A nanobody on an ArnR1-like winged helix-turn-helix domain, one substitution at a time

The target is the ArnR1-like winged helix-turn-helix domain-containing protein from Sulfolobaceae, and the sequence used may be only one domain of it. The binder is a nanobody. Every effect described here comes from how a structure prediction model rates the interface, so structures and outcomes alike are computed, not measured, and real binding remains unknown.

Target sequence: MLSELKEKILSIINSYNRPVLFKDIKDQLNISTDALKRELNDLIKEGLIKKEKGRYALTEAGKKSLQR

Starting design: QVQLQESGGGLVAAGGSLRLSCAASGNISGIAIYGWYRQAPGKERELVASIYGNGRTSYADSVKGRFTISRDNAKNTVYLAMASLKPEDTAVYYCAAVVAGDPDDDDDDGGGKKYWGQGTQVTVSS

The predicted pose of the binder on its target:
């Protein structure tokens, strides 16, 4: 049960098929830098995305969350 | 390189409908996200609708329920169906495509690259 904004963020990351930069996500949204930072931290805490070497990617749980 | 060509713009009365088309050509296999943007006179360009790789869509609040983005993969074409048009929808509409960046490329930051069409004018008369 994800918010509309969280689902949008996961869909954006999923579309790239590779780990992406913060700007790659932000450029597809109309929210502030601070708002996106909070949402990404929440998604990491929920285990739906991971951050490695400054890039974001979906976990397997994150991918499954989009396959309803 | 990706090339985008919009069509379908024009003059329409308020309450009317239009369908915009955006044909993609060139190195299109790497396109991650298609979007429609618009820019009204004196305003900044704004994202109107997106269609993601998994087929999910997203819309600006101002157009939800009135506009529909879709794609035809066989034709490499993205559409924006616009209904219940209002004078405030008057703008140049741009198609955009985002391709993932190459993280090993020394000459960029590894971010995605966005390609734009030339734009098509939509004018909604009151």
């Amino acid at each position: 049960m994800l918010s509309e904004l969280k689902e949008k963020i996961l869909s954006i990351i999923n579309s790239y098929n590779r780990p992406v930069l913060f700007k790659d996500i932000k450029d597809q949204l109309n929210i502030s830098t601070d708002a996106l930072k909070r949402e990404l931290n929440d998604l990491i805490k929920e285990g739906l995305i991971k951050k490695e070497k400054g890039r974001y990617a979906l976990t397997e749980a994150g991918k499954k969350s989009l396959q309803r | 390189q990706v090339q985008l060509q919009e069509s379908g713009g024009g003059l329409v009365a308020a309450g009317g409908s239009l369908r915009l088309s955006c044909a993609a050509s060139g190195n299109i296999s790497g396109i991650a996200i298609y979007g429609w943007y618009r820019q009204a006179p004196g305003k900044e360009r704004e994202l109107v609708a997106s269609i993601y790789g998994n087929g999910r869509t997203s819309y600006a609040d101002s157009v939800k329920g009135r506009f529909t983005i879709s794609r035809d993969n066989a034709k490499n074409t993205v559409y924006l169906a616009m209904a219940s048009l209002k004078p405030e929808d008057t703008a140049v509409y741009y198609c955009a495509a985002v391709v993932a960046g190459d993280p090993d490329d020394d000459d960029d930051d590894g971010g995605g690259k966005k390609y734009w069409g030339q734009g098509t004018q939509v004018t909604v008369s009151s």

Residues are numbered sequentially along each chain. How does the starting design sit? In the model, all three of its loops meet a helical face of the target. From CDR1, binder Ala32 and Ile33 pack against target Ser15 and Tyr16, and Ile33 also reaches Ile12 and Gln28. From CDR2, binder Tyr52 lies on target Ser11 and Ile12, the backbone of Gly53 hydrogen-bonds to Ser15, Arg56 forms a salt bridge with Glu7, and Ser58 hydrogen-bonds to Lys8. From CDR3, binder Val98 and Ala100 pack on target Tyr16, while backbone hydrogen bonds from Gly101, Gly110 and Gly112 reach Arg18, Arg55 and Asp24. This design is the first current lead.

What happens when binder Asn54, in CDR2, becomes serine? The substitution is Asn54 to Ser, and the asparagine makes only slight contact with target Ser11, Asn14 and Leu66. Prediction: binding is reduced, and the current lead stays. The variant's pose is too uncertain for its contacts to be read. Serine is smaller, so it may simply reach the target less well.

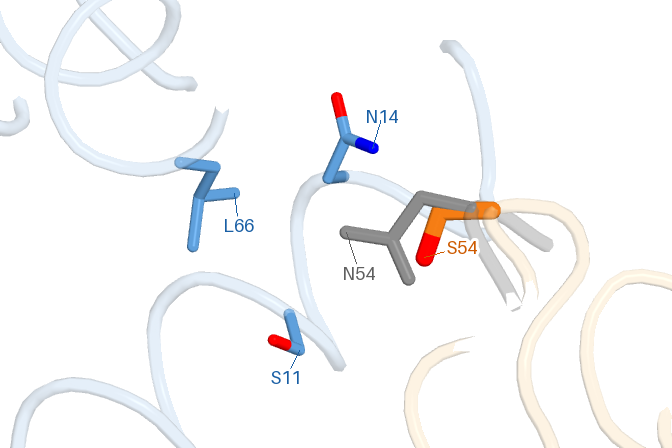
Asn54 to Ser laid onto the earlier design's pose, with the old side chain gray, the new one orange and target Ser11, Asn14 and Leu66 blue. Here and below, any dashes link polar atoms that lie close in one sampled model; a bond that most other predictions lack is treated as absent in the text.

Can a branched aliphatic side chain stand in for an aromatic one? Tyr52 to Ile, also in CDR2, replaces a ring that packs on target Ser11 and Ile12. Prediction: this is expected to be a much weaker binder, and it is not adopted. No reliable contacts emerge for Ile52. A likely reason is the loss of the broad aromatic surface.

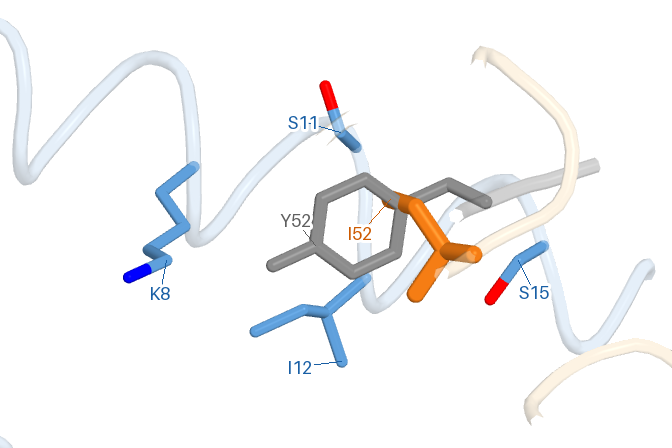
Tyr52 to Ile, with target Lys8, Ser11, Ile12 and Ser15.

What if the same position turns small and polar? Tyr52 to Asn again removes the ring that rests on target Ser11 and Ile12. Prediction: binding is strongly reduced, so the tyrosine remains. The new contacts cannot be read with confidence. Asparagine probably offers too little nonpolar surface to target Ile12.

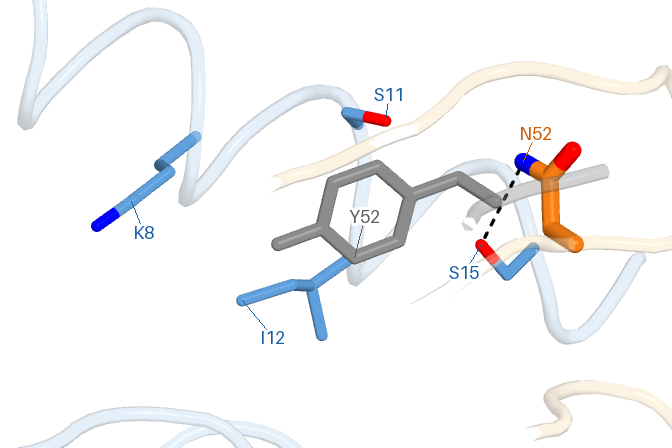
Tyr52 to Asn, with target Lys8, Ser11, Ile12 and Ser15.

How much does a single carbon matter in CDR1? Ile33 to Val trims a side chain that packs on target Ile12, Ser15, Tyr16 and Gln28. Prediction: much weaker binding is expected, and the current lead is kept. The model settles on no dependable pose for Val33. The shorter side chain perhaps fills the space against these residues less completely.

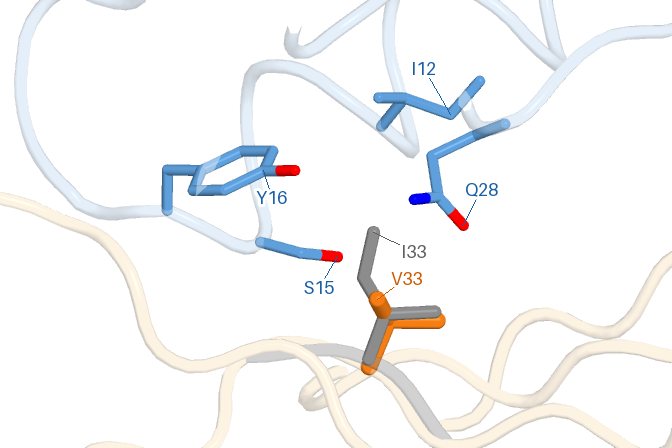
Ile33 to Val laid onto the earlier design's pose, with target Ile12, Ser15, Tyr16 and Gln28.

Next door, would a hydroxyl group help? Ala32 to Ser keeps the side chain small but makes it polar, where alanine packs on target Ser15 and Tyr16. Prediction: binding falls sharply, and Ala32 stays. The variant's contacts are too uncertain to describe. One plausible reason is that a polar group suits this packed spot less well than a nonpolar one.

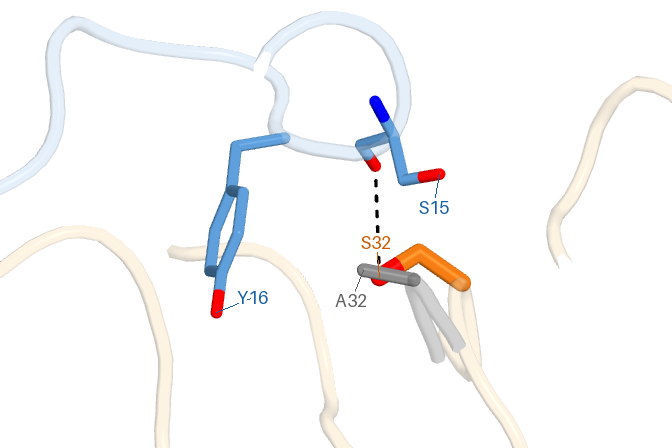
Ala32 to Ser, with target Ser15 and Tyr16.

Could position 52 use a positive charge? Tyr52 to Lys exchanges the ring on target Ser11 and Ile12 for a long, charged chain. Prediction: this variant is expected to be a far weaker binder, and the substitution is dropped. Its pose is not trustworthy enough to show new contacts. Charge is likely a poor replacement for aromatic surface beside target Ile12.

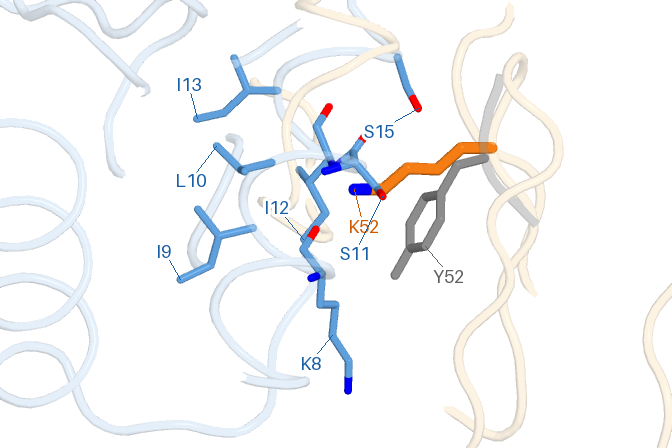
Tyr52 to Lys laid onto the earlier design's pose, with target Lys8, Ser11, Ile12 and Ser15 among the residues drawn.

Now to CDR3: what does a smaller residue do at position 98? Val98 to Ala shortens a side chain that packs on target Tyr16. Prediction: a large loss of binding, with Val98 retained. The contacts of Ala98 remain unclear. Alanine probably gives target Tyr16 too little nonpolar surface to pack against.

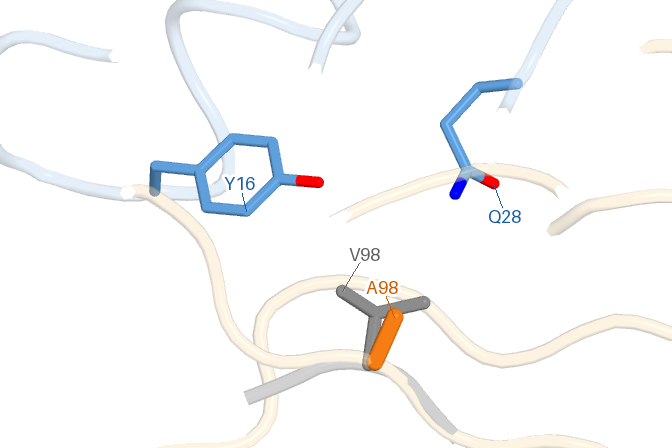
Val98 to Ala laid onto the earlier design's pose, with target Tyr16 and Gln28.

If trimming position 33 is one test, what about filling it? Ile33 to Trp puts a large aromatic residue where isoleucine touches target Ile12, Ser15, Tyr16 and Gln28. Prediction: binding is greatly reduced, and isoleucine stays in the current lead. Trp33 yields no dependable set of contacts. It may be too bulky for the space.

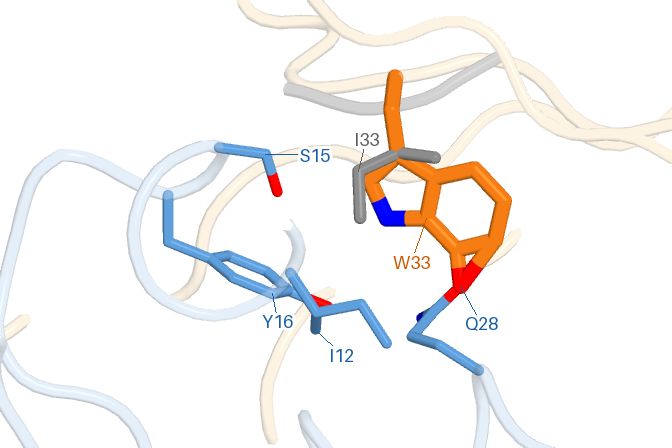
Ile33 to Trp, with target Ile12, Ser15, Tyr16 and Gln28.

Does a longer side chain gain anything at the far end of CDR3? Gly111 to Gln starts from a glycine in only passing contact with target Leu21, Lys23 and Asp24. Prediction: binding is essentially unchanged, and the substitution is not carried forward. Gln111 does pack on target Lys23, but this added contact seems to bring little overall.

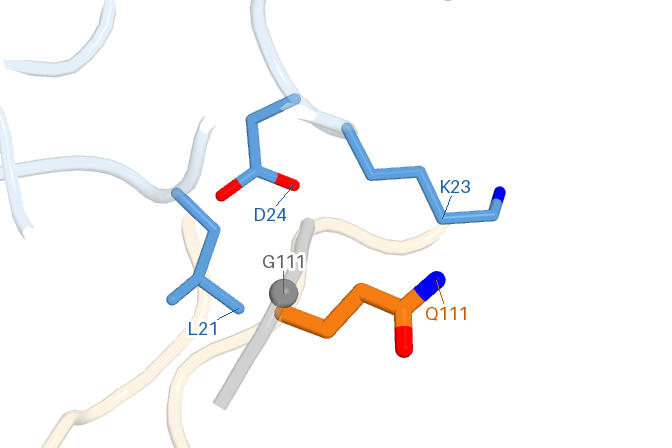
Gly111 to Gln, with target Leu21, Lys23 and Asp24.

Back to position 54: what if the side chain keeps its size but gains a negative charge? Asn54 to Asp replaces the asparagine that lightly touches target Ser11, Asn14 and Leu66. Prediction: binding is improved, and Asp54 enters the current lead. Asp54 now hydrogen-bonds to target Ser11. Elsewhere, binder Leu47 packs on target Gln28 and Tyr52 adds Lys8, while the salt bridge between binder Lys64 and target Glu4 disappears. The new hydrogen bond is a likely contributor.

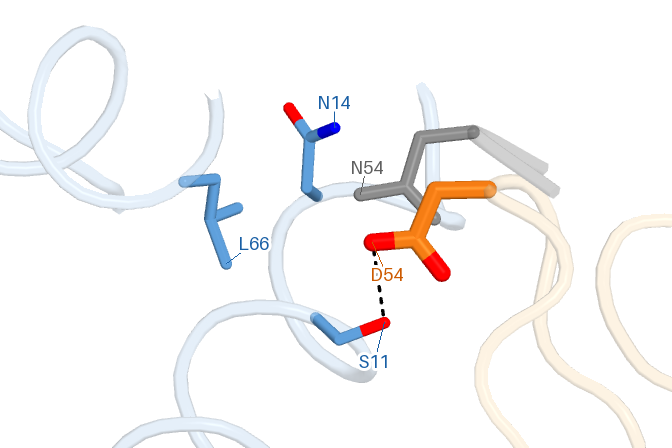
Asn54 to Asp, with target Ser11, Asn14 and Leu66.

Is it the charge alone that counts? Asp54 to Glu keeps the charge but lengthens the side chain that hydrogen-bonds to target Ser11. Prediction: much weaker binding is expected, and Asp54 remains. The model gives no clear contacts for Glu54. The extra length probably fits poorly, so charge by itself does not appear to be enough.

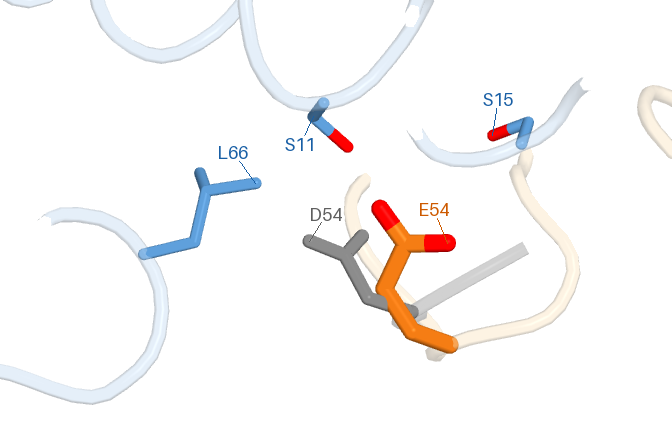
Asp54 to Glu laid onto the earlier design's pose, with target Ser11, Ser15 and Leu66.

Can glycine 53 carry a large side chain? Gly53 to Tyr alters a CDR2 residue whose backbone hydrogen-bonds to target Ser15. Prediction: binding drops steeply, and the glycine is kept. No contacts can be assigned to Tyr53 with confidence. The added bulk may disturb a close backbone contact.

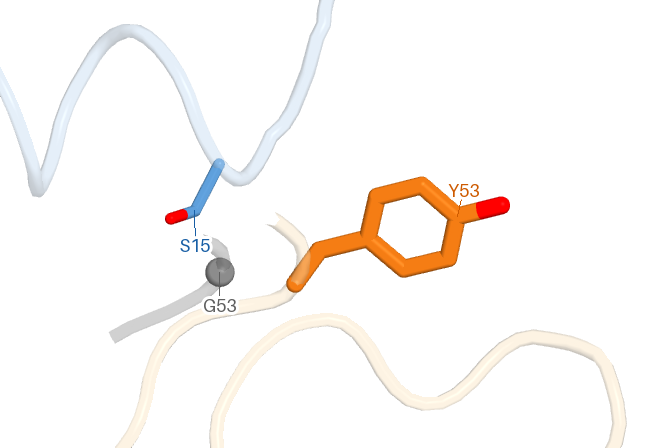
Gly53 to Tyr, with target Ser15.

What does one methyl group do late in CDR3? Gly112 to Ala changes a residue that, in the current lead, holds no lasting contact with the target. Prediction: improved binding, and Ala112 joins Asp54 in the current lead. Ala112 packs on target Tyr16, its backbone hydrogen-bonds to Asp24, and binder Arg56 now packs on target Arg68. The small nonpolar side chain plausibly suits the aromatic Tyr16.

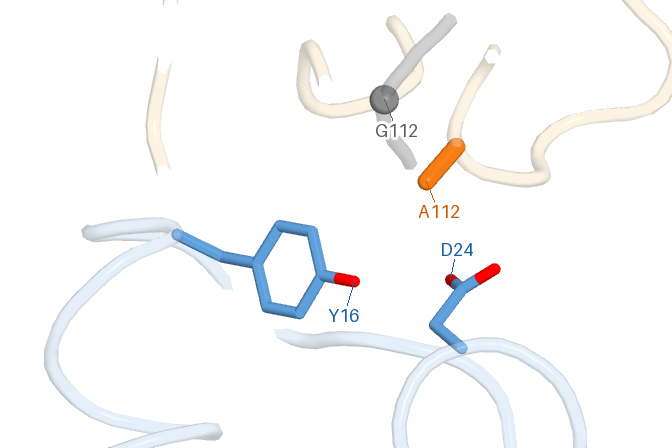
Gly112 to Ala, with target Tyr16 and Asp24.

Does the ring at position 52 need its hydroxyl? Tyr52 to Phe removes only that group from a side chain that packs on target Lys8, Ser11 and Ile12. Prediction: the variant is expected to be a stronger binder, and Phe52 is carried forward with Asp54 and Ala112. Phe52 touches the same three residues, while binder Arg56 gains packing on target Ser11. The contacts explain little of the gain, though a less polar ring may suit Ile12.

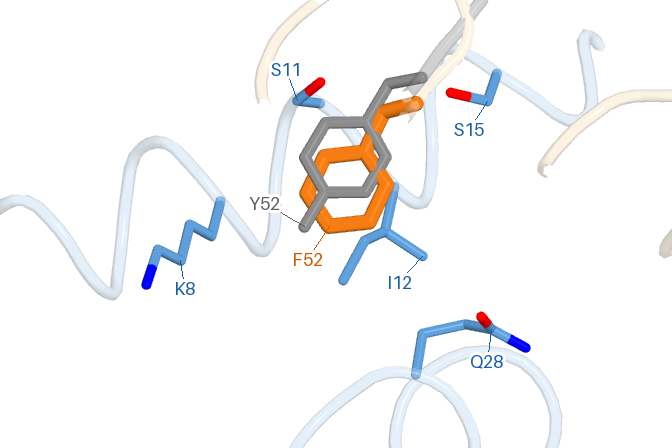
Tyr52 to Phe, with target Lys8, Ser11, Ile12, Ser15 and Gln28.

With those changes in place, is the charge at 54 still needed? Asp54 to Asn restores the original residue, where aspartate hydrogen-bonds to target Ser11. Prediction: a large reduction in binding, so Asp54 stays. Asn54 only grazes target Ser11, Asn14 and Leu66. Binder Arg56 gains a salt bridge with target Glu7, but that apparently does not make up for the lost hydrogen bond.

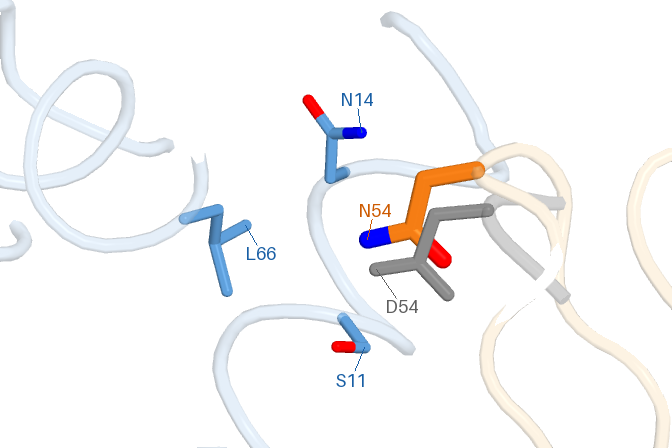
Asp54 to Asn, with target Ser11, Asn14 and Leu66.

What about a residue that does not reach the target? Asp106 to Glu lengthens an acidic CDR3 side chain with no lasting target contact. Prediction: binding is about the same, and the current lead does not change. Glu106 makes no lasting contact either. Binder Leu47 now packs on target Leu29 and its backbone hydrogen-bonds to Asn30, without a visible benefit.

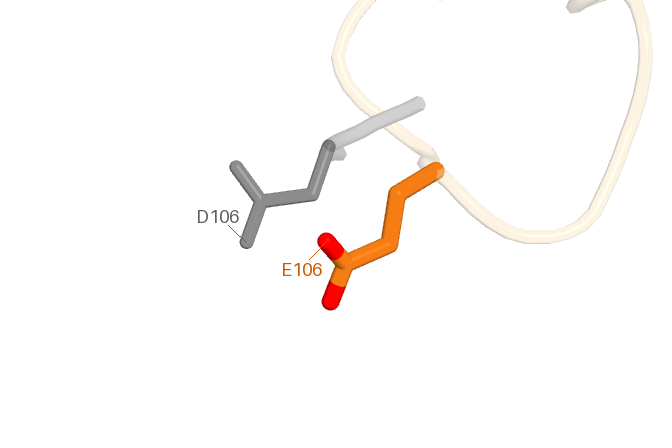
Asp106 to Glu, with no target residue close enough to be drawn.

Will position 33 accept another side chain of the same size? Ile33 to Leu rearranges the carbons that pack on target Ile12, Ser15, Tyr16 and Gln28. Prediction: practically no change, and isoleucine is retained. Leu33 keeps Tyr16 and Gln28 but loses Ile12 and Ser15. Its equal size and nonpolar character may explain why it is tolerated.

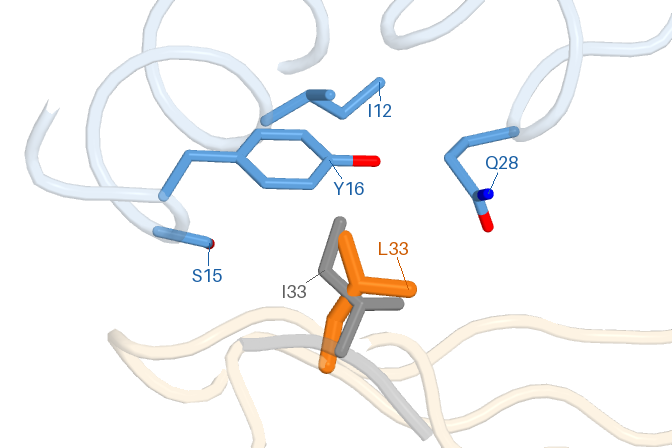
Ile33 to Leu, with target Ile12, Ser15, Tyr16 and Gln28.

Can CDR3 take a proline? Ala100 to Pro replaces an alanine that packs on target Tyr16 and Arg18. Prediction: binding stays level, and the substitution is not adopted. Pro100 packs on the same two residues, which fits the lack of change.

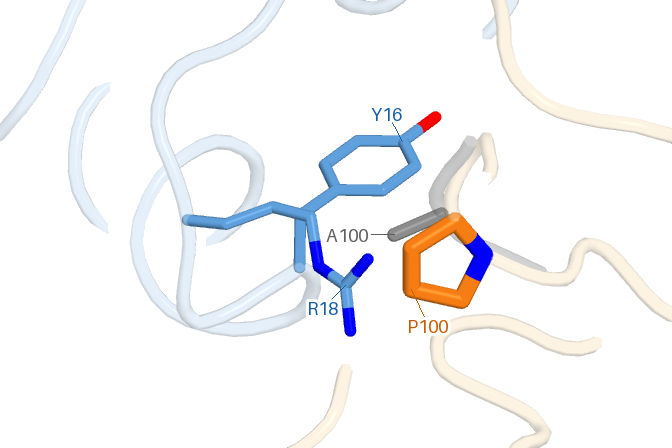
Ala100 to Pro, with target Tyr16 and Arg18.

Finally, could a larger side chain that can hydrogen-bond do more at position 32? Ala32 to His replaces the alanine packed on target Ser15 and Tyr16. Prediction: a far weaker binder is expected, and alanine holds its place. His32 still packs on both residues, and its side chain even hydrogen-bonds to the backbone of Ser15. Binder Leu47 also gains a backbone hydrogen bond to target Asn30, but Ile33 loses its packing on Ile12. The bulkier, more polar histidine may displace its neighbor.

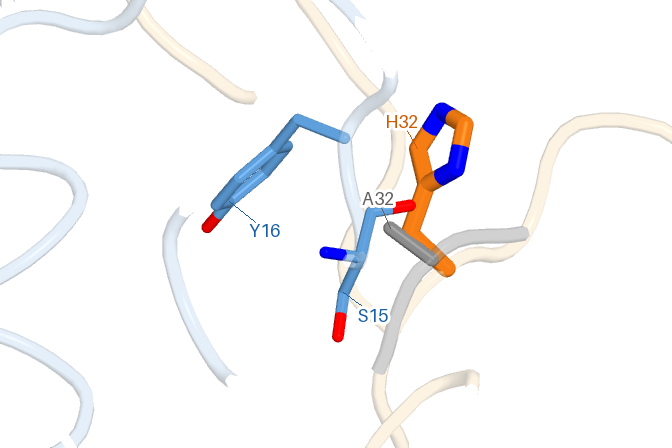
Ala32 to His, with target Ser15 and Tyr16.

The current lead is now the overall best: the starting design with Phe52, Asp54 and Ala112. Its predicted binding is far better than that of the start, although its modelled interface is only moderately confident.

Final design: QVQLQESGGGLVAAGGSLRLSCAASGNISGIAIYGWYRQAPGKERELVASIFGDGRTSYADSVKGRFTISRDNAKNTVYLAMASLKPEDTAVYYCAAVVAGDPDDDDDDGGAKKYWGQGTQVTVSS

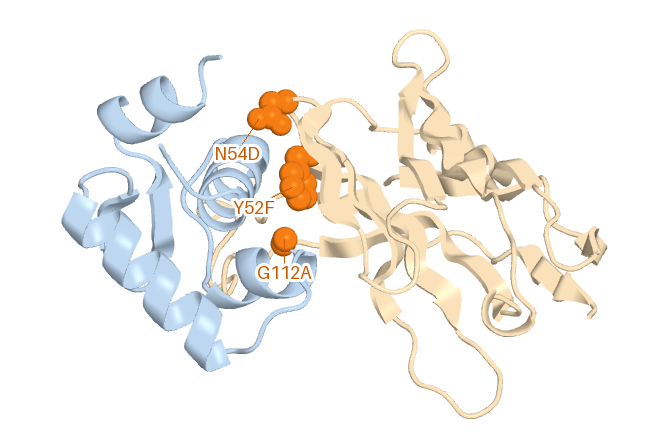
The whole final complex, with the target pale blue, the binder pale orange and the side chains that differ from the start shown as orange spheres.

So what does this target want from a binder? The predictions favor a snug, mostly nonpolar contact with the helical residues Ile12, Ser15 and Tyr16, bordered by a few well-placed polar contacts. At binder position 52, they favor an aromatic ring, with phenylalanine ahead of tyrosine; isoleucine, asparagine and lysine all fare badly. At 33, isoleucine or leucine suits, while valine seems too small and tryptophan too large. Position 32 favors small, nonpolar alanine over serine or histidine, and position 98 favors valine over alanine.

Position 54 favors aspartate, whose charge and length both seem to matter: serine, asparagine and glutamate all do worse. Glycine is preferred to tyrosine at 53, and alanine to glycine at 112. Positions 100, 106 and 111 tolerate the one substitution tried at each, with no gain. Other contacts, such as those of binder Arg56, Ser58 and Gly101, are never tested directly. What to avoid is bulk where the fit is close, polarity at position 32, and the assumption that an added contact means stronger binding: His32 gains a hydrogen bond and is still predicted to be much weaker.